Designing a minibinder against a Flavobacteriaceae thioredoxin family protein

A tryptophan just ahead of a pair of cysteines, in the stretch WCGWC, is the landmark of this site. The target is a thioredoxin family protein from a Flavobacteriaceae bacterium, possibly one domain of it, and the binder is a 76-residue design with three helices.

Target sequence: MKLKFLLFIMSIFLTTNILQAQEKTATDILNEAFAQAKEENKNVMVIFSASWCGWCKRLIANINDDSCFELFDKNYVITKMIVKESKNNKNLETPGGLQLLIDNKADKVGIPFFLIYDADGNLLTDAFDDNGQNLGCPASKEEVAVFKNKLKATSTLTDEELAIIEEKFILKK

Starting binder: PHQESEDDEDNQEGHLSNAEEEQVLAQMKIIHKMKKMVKEMMKENAGGSPEIMMMLMMMLMMLKMRLEILMEMLMQ

Modelled complex:
């Protein structure tokens, strides 16, 4: 019976400590994401972030908000690369992450930055708008409109679902 | 635009390491999946046992509370 199994798993999960993460290169992260995306019939979204980056945290928090989580999760394998850490935190960086930004002409713009690939590793779009500006964490009406177009082009999201995402992303007040 | 550069210093005390942040995000994904499963069970129990429905509602509330705690840790 699924109920007893769920109760048991929840009990274990709620009491467990955070496990020690293994370091991975950008290539490892991408290859795992592409394999998962193939298995689940999704695209891949890569988010570049750093431990000091408040807007990066807001982007990730928006994607994980209860209103939006399933909308993103059903369409994308979402992964993160750590770049541009301060001198004392360089050990946190994803090996190869900066090179991936360089390869996409995004090493001189701020973070967050994102790339969207299909499951075969073909780049579909990125965080640049039509004027070459980085969307970052889309928050203005104009930024979110561009972001919605990129999501629409790379997912099965309906206009109604995109409106839910827009509501969460636009800064209130 | 809403972005930050490498030299932008943002002193957020209580900051998670990148490894801890990744683990928090992994836990949040699991919680979201558990919430979906609980909601599906609630639909299957519609008009069924009130005791089972109460247990499912309590589980959903616990998962929502855990998710809020993890989100607060992430947003520090």
């Amino acid at each position: 019976m699924k109920l007893k199994f769920l109760l048991f798993i929840m009990s274990i999960f709620l009491t467990t400590n955070i496990l020690q993460a293994q370091e991975k290169t950008a290539t490892d992260i991408l290859n795992e994401a592409f394999a998962q995306a193939k298995e689940e019939n999704k695209n891949v979204m890569v988010i570049f972030s750093a431990s000091w980056c408040g807007w990066c945290k807001r982007l990730i928090a928006n994607i994980n908000d209860d209103s939006c989580f399933e909308l993103f999760d059903k369409n994308y394998v979402i992964t993160k690369m750590i770049v541009k850490e301060s001198k004392n935190n360089k050990n946190l960086e994803t090996p190869g992450g900066l090179q991936l930004l360089i390869d996409n002409k995004a090493d001189k713009v701020g973070i967050p930055f994102f790339l969207i690939y299909d499951a075969d590793g073909n780049l579909l779009t990125d965080a640049f708008d039509d004027n070459g500006q980085n969307l970052g964490c889309p928050a203005s009406k104009e930024e979110v409109a561009v972001f919605k177009n990129k999501l629409k082009a790379t997912s099965t999201l309906t206009d109604e679902e995109l409106a839910i995402i827009e509501e969460k992303f636009i800064l209130k007040k | 635009p809403h972005q930050e550069s490498e030299d932008d210093e943002d002193n957020q005390e209580g900051h998670l390491s990148n490894a801890e942040e990744e683990q928090v995000l992994a836990q949040m994904k699991i919680i979201h999946k558990m919430k979906k499963m609980v909601k599906e069970m609630m639909k299957e129990n519609a008009g069924g046992s009130p005791e089972i429905m109460m247990m499912l509602m309590m589980m959903l509330m616990m998962l929502k509370m855990r998710l809020e705690i993890l989100m607060e840790m992430l947003m520090q």

All structures and outcomes here are computed, and none is measured. Each step mutates the binder and compares the result with the baseline, the best design up to that point.

Step 1. What does E22D do? The binder's E22, in helix 2, only grazes target A21. Prediction: Affinity is expected to rise, and D22 enters the baseline. The aspartate forms a salt bridge with target K80, probably because the shorter side chain places its charge better. Elsewhere, binder E21 gains a salt bridge with target K57, binder N18 meets target S51 and binder E4 hydrogen-bonds to the backbone of target W55, while binder K36 loses its packing on target E70.

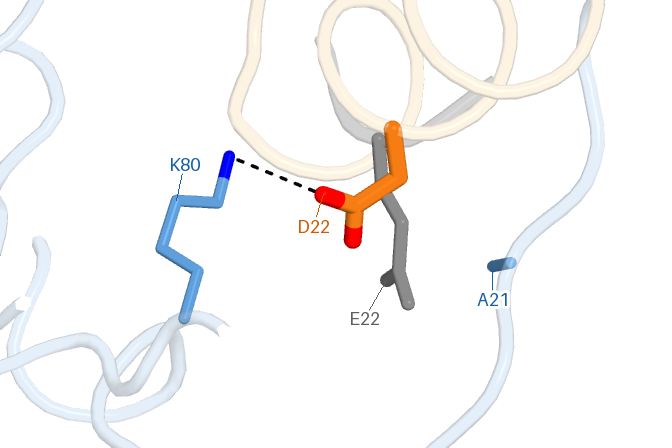
E22D with target A21 and K80, showing the old side chain in gray, the new one in orange and the target's residues in blue. In every panel, a dashed line is a polar contact in that particular model; the discussion ignores those that don't recur across predictions.

Step 2. How do E9A and H32Y fare together? Binder E9, in helix 1, rests on target W52 and S86. Binder H32, in helix 2, lies against target F69 and hydrogen-bonds to the backbone of target N64. Prediction: The pair scores above the baseline, and both mutations are kept. A9 holds the same contacts as the glutamate. Y32 stays on F69, adds packing on target D66 and hydrogen-bonds to the target backbone at N64, D65 and D66. A longer aromatic with a hydroxyl plausibly suits this spot, though neither mutation is tested alone.

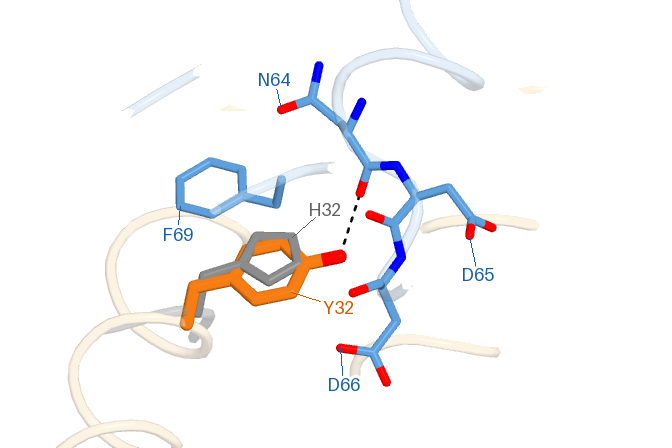
H32Y with target N64, D65, D66 and F69.

Step 3. What happens with E4A? In the binder's opening loop, E4 lies against target W52, C53 and W55, hydrogen-bonds to the backbone of G54 and W55, and pairs its own backbone with that of target I111. Prediction: The variant scores level with the baseline and is not kept. Alanine retains only the W52 contact and the I111 backbone bond. The glutamate side chain may contribute little overall, since burying a charge can cost as much as its hydrogen bonds return.

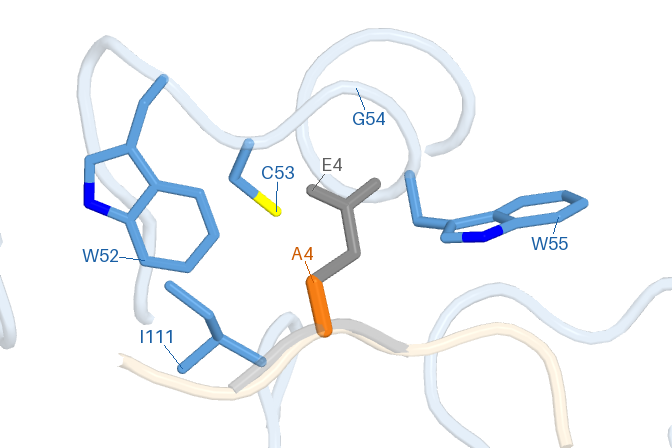
E4A with target W52, C53, G54, W55 and I111.

Step 4. What is the effect of K36R? Binder K36, in helix 2, makes only faint contact with target E70. Prediction: Expected affinity is about the same, so lysine stays. Arginine forms salt bridges with target E70 and D73, but such pairs may be worth little where water competes for the charges.

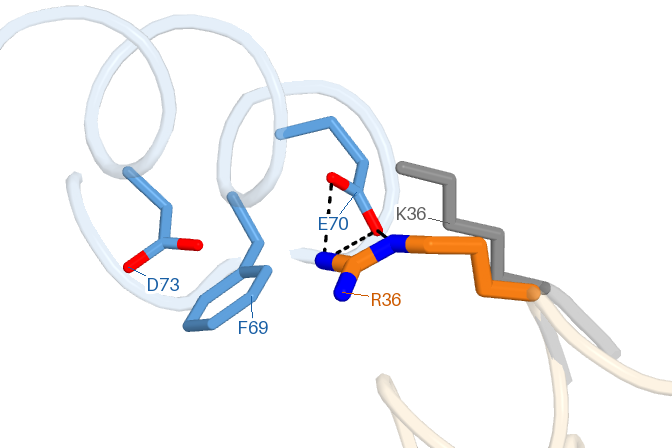
K36R with target F69, E70 and D73.

Step 5. How does the design respond to E21K? Binder E21, in helix 2, forms salt bridges with target K57 and K80. Prediction: This is expected to be a far weaker binder, and it is dropped. The model cannot place it on the target with confidence. The likely cause is that a positive charge between the target's lysines turns attraction into repulsion.

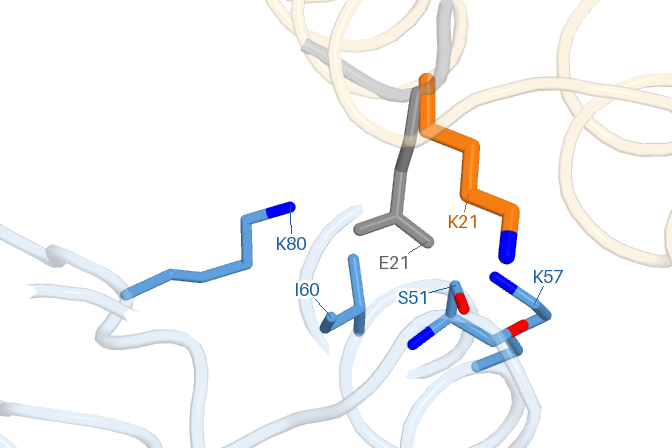
E21K laid onto the baseline's pose, with target S51, K57, I60 and K80.

Step 6. What comes of L16I? Binder L16 sits in the loop before helix 2 and brushes target S51 and K57. Prediction: The variant scores above the baseline, and I16 is carried forward. Isoleucine touches the same residues just as lightly, so the contacts do not explain the gain. Its branch near the backbone might steady the loop.

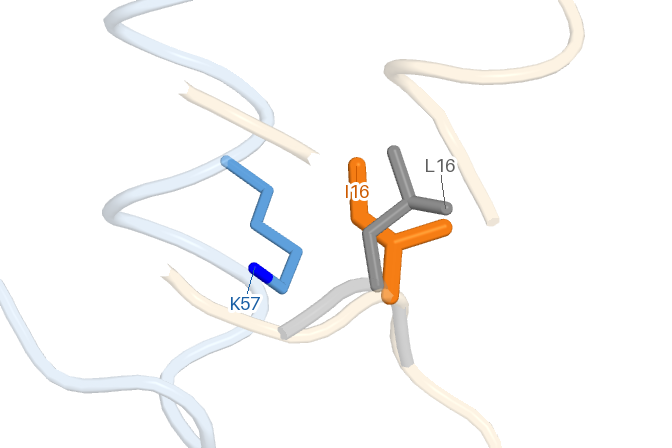
L16I with target K57.

Step 7. What if E4A is paired with I31A? Binder E4 lies along target W52 to W55 and bonds to the I111 backbone, while binder I31, in helix 2, has no consistent target contact. Prediction: There is no clear change, and neither mutation is kept. A4 again holds only W52 and I111. A31 meets target F13, and binder Q23 reaches target I18, but these contacts with the target's hydrophobic N-terminal stretch bring no apparent net benefit.

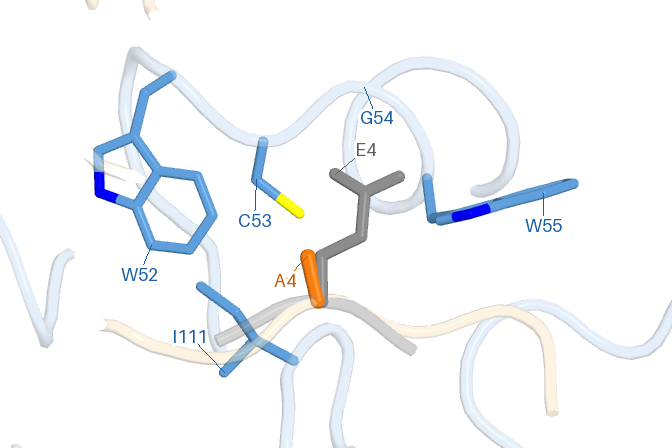
E4A with target W52, C53, G54, W55 and I111.

Step 8. Where do S5T and D7E lead? Binder S5, in the opening loop, skims target W52 and G110, and binder D7, in helix 1, makes no lasting target contact. Prediction: The design scores much as before, and the baseline stands. T5 is as lightly engaged as the serine and E7 finds no partner, as might be expected of conservative swaps at the margin of an interface.

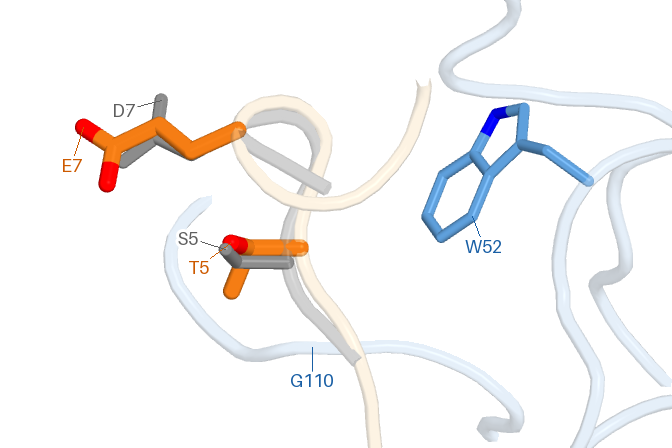
S5T and D7E with target W52 and G110.

Step 9. What about S5T with E13P? Binder S5 is in slight contact with target W52 and G110, and binder E13, in the loop after helix 1, has no regular partner on the target. Prediction: Computed affinity holds steady, and the pair is set aside. Neither residue gains a contact, and the loop appears to tolerate proline. Binder M41, M59 and L63 pick up contacts with the target's N-terminal stretch, at L6 and M10, again without a net gain.

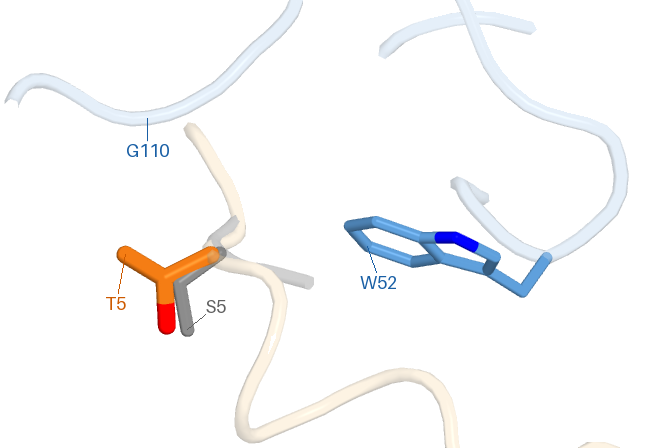
S5T with target W52 and G110.

Step 10. What does Q12E change? Binder Q12, in the loop after helix 1, leans on target W52. Prediction: The variant ties with the baseline, so glutamine remains. Glutamate leans on W52 too, which suggests that this contact depends on the side chain's shape more than its charge.

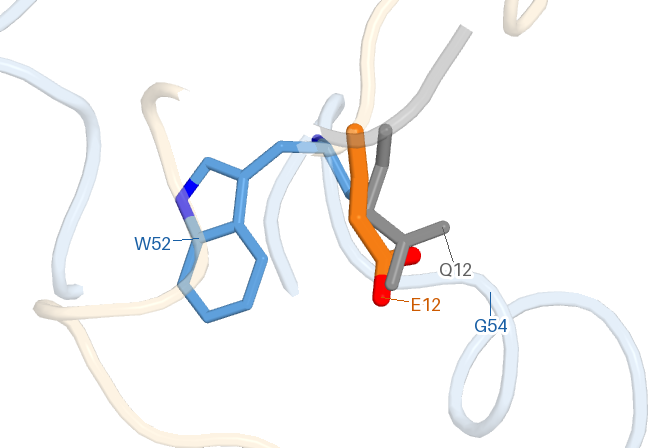
Q12E with target W52 and G54.

Step 11. How do E4A and Q12E combine? Both binder residues touch target W52, and E4 also reaches C53, G54, W55 and I111. Prediction: Expected binding is essentially unchanged, and the pair is not adopted. E12 and A4 both stay on W52, and A4 keeps the I111 backbone bond while losing the rest. Moving a negative charge from one position to the other seems to matter little.

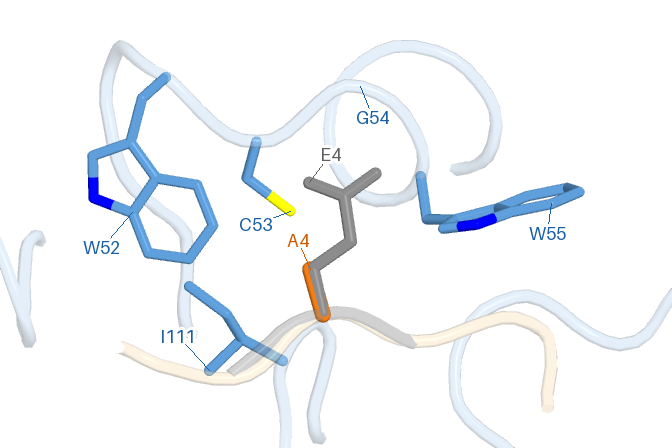
E4A with target W52, C53, G54, W55 and I111.

Step 12. How does E4A alone behave now that the baseline carries I16? Binder E4 still contacts target W52 to W55 and the backbone of I111. Prediction: It scores about the same, and E4 stays. As in step 3, alanine preserves the W52 contact and the I111 bond, so these may be the useful part of this position.

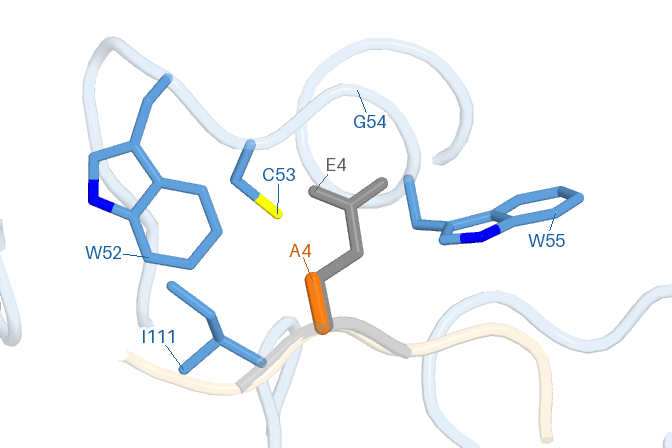
E4A with target W52, C53, G54, W55 and I111.

Step 13. What follows from E6P and K64E? Binder E6, in helix 1, rests on target K84 and forms a salt bridge with K90, with the like-charged target E93 nearby. Binder K64, in helix 3, has no stable target contact. Prediction: Modelled affinity falls, and both mutations are discarded. P6 touches target W52 and K84 but loses the salt bridge, and binder A9 leaves target S86. E64 puts a negative charge near target D66. That repulsion, or proline reshaping helix 1, could be responsible, and this step cannot separate the two.

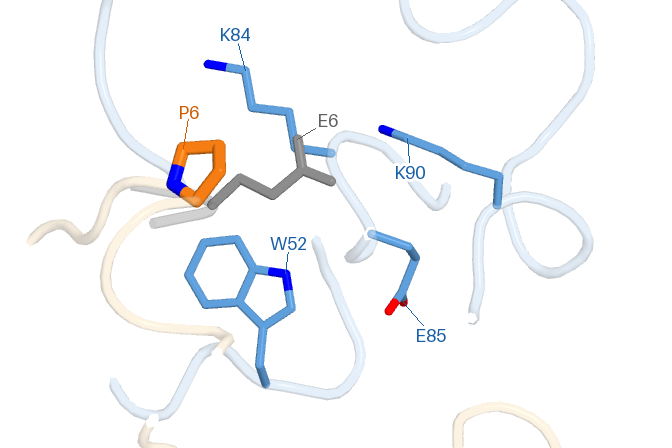
E6P with target W52, K84, E85 and K90.

Step 14. What does S5T do by itself? Binder S5 sits at the edge of target W52 and G110. Prediction: It scores on a par with the baseline and is left out. Threonine's extra methyl group adds no firm contact, in keeping with steps 8 and 9.

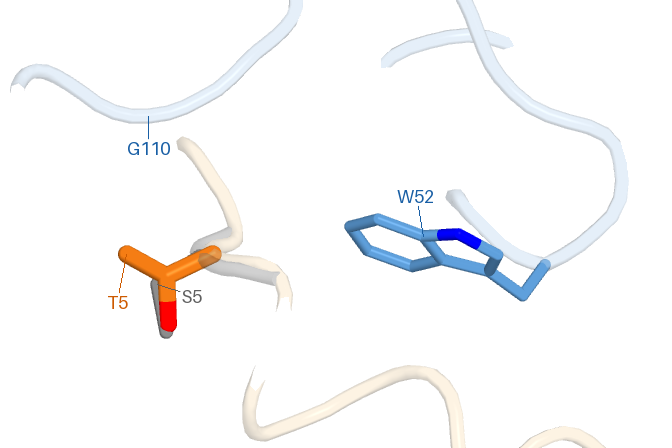
S5T with target W52 and G110.

Step 15. What is the result of E21Y with M28Q? In helix 2, binder E21 pairs with target K57 and K80, and binder M28 lies against target N64. Prediction: The variant scores far below the baseline and is dropped. No reliable binding arrangement emerges. Together with step 5, this points to the loss of the negative charge at position 21, although tyrosine's bulk or M28Q may share the blame.

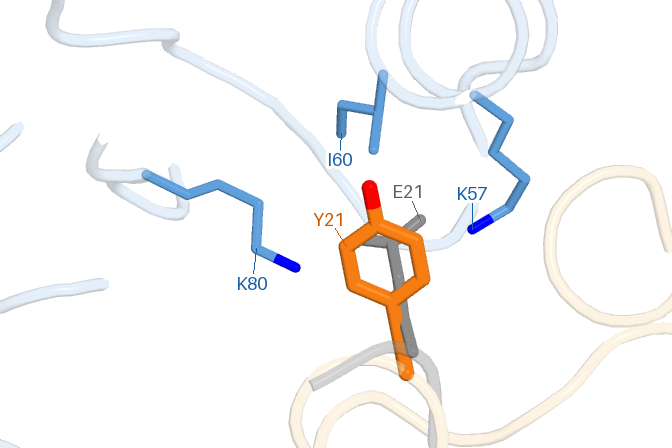
E21Y laid onto the baseline's pose, with target K57, I60 and K80.

Step 16. What does L74K do? Binder L74, near the end of helix 3, sits against target I60 and A61. Prediction: Computed affinity falls steeply, and leucine is retained. The complex becomes too uncertain for new contacts to be read. Lysine probably forces a charge onto a nonpolar patch that leucine covers well.

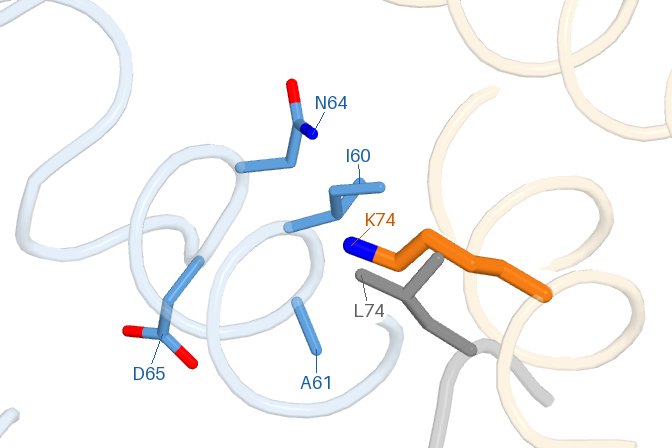
L74K with target I60, A61, N64 and D65.

Step 17. How do E4D and E6Q fare? Binder E4 contacts target W52 to W55 and I111. Binder E6 touches target K84, pairs with K90 and lies near E93. Prediction: The design is expected to be neither a stronger nor a weaker binder, and the baseline stands. D4 reproduces the glutamate's contacts. Q6 stays on K84, sheds both the K90 attraction and the E93 repulsion, and hydrogen-bonds to the backbone of target K84 and E85. The K90 salt bridge therefore looks replaceable, and its loss alone is an unlikely explanation for step 13.

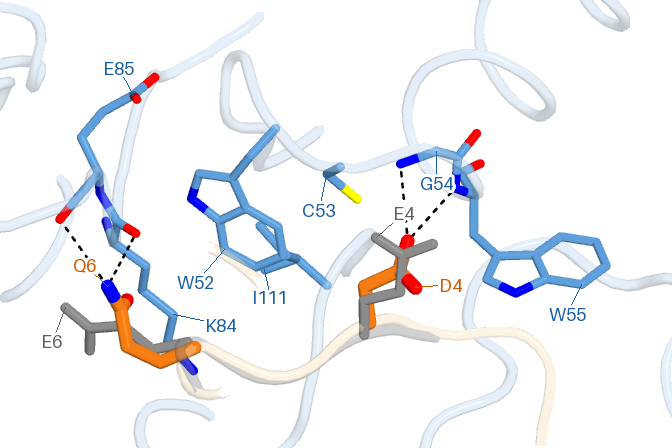
E4D and E6Q with target W52, C53, G54, W55, K84, E85 and I111.

The best design carries E9A, L16I, E22D and H32Y. It is predicted to bind far more strongly than the starting design, and its interface is modelled with confidence.

Final binder: PHQESEDDADNQEGHISNAEEDQVLAQMKIIYKMKKMVKEMMKENAGGSPEIMMMLMMMLMMLKMRLEILMEMLMQ

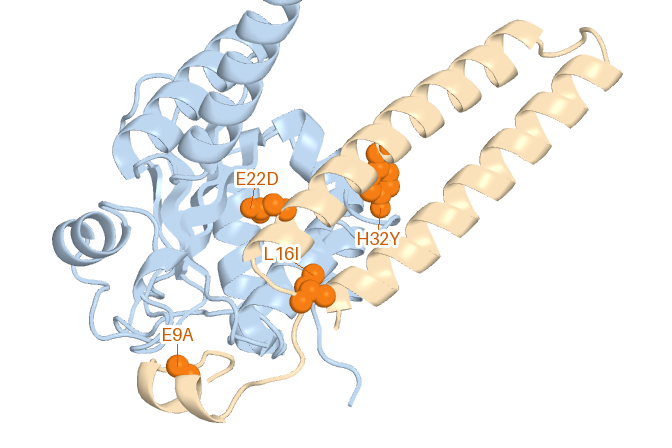
The whole final complex, with the target in pale blue, the binder in pale orange and the side chains that differ from the start as orange spheres.

What does this target want from a binder? The predictions favor acidic side chains facing target K57 and K80, with glutamate at binder position 21 and aspartate at 22. They favor a nonpolar residue at 74, such as leucine, covering target I60 and A61. Tyrosine at 32 fits against target F69 and the N64 to D66 backbone, though it shares its credit with alanine at 9. Isoleucine is preferred to leucine at 16, for reasons the contacts leave open.

Around target W52, the predictions are more permissive. Binder position 4 keeps its backbone bond to target I111 as glutamate, aspartate or alanine, and positions 5 and 12 accept conservative swaps. Extra salt bridges from position 36 bring no computed gain. The predictions argue most strongly against giving up the acid at 21 or putting lysine at 74, and more mildly against combining proline at 6 with glutamate at 64.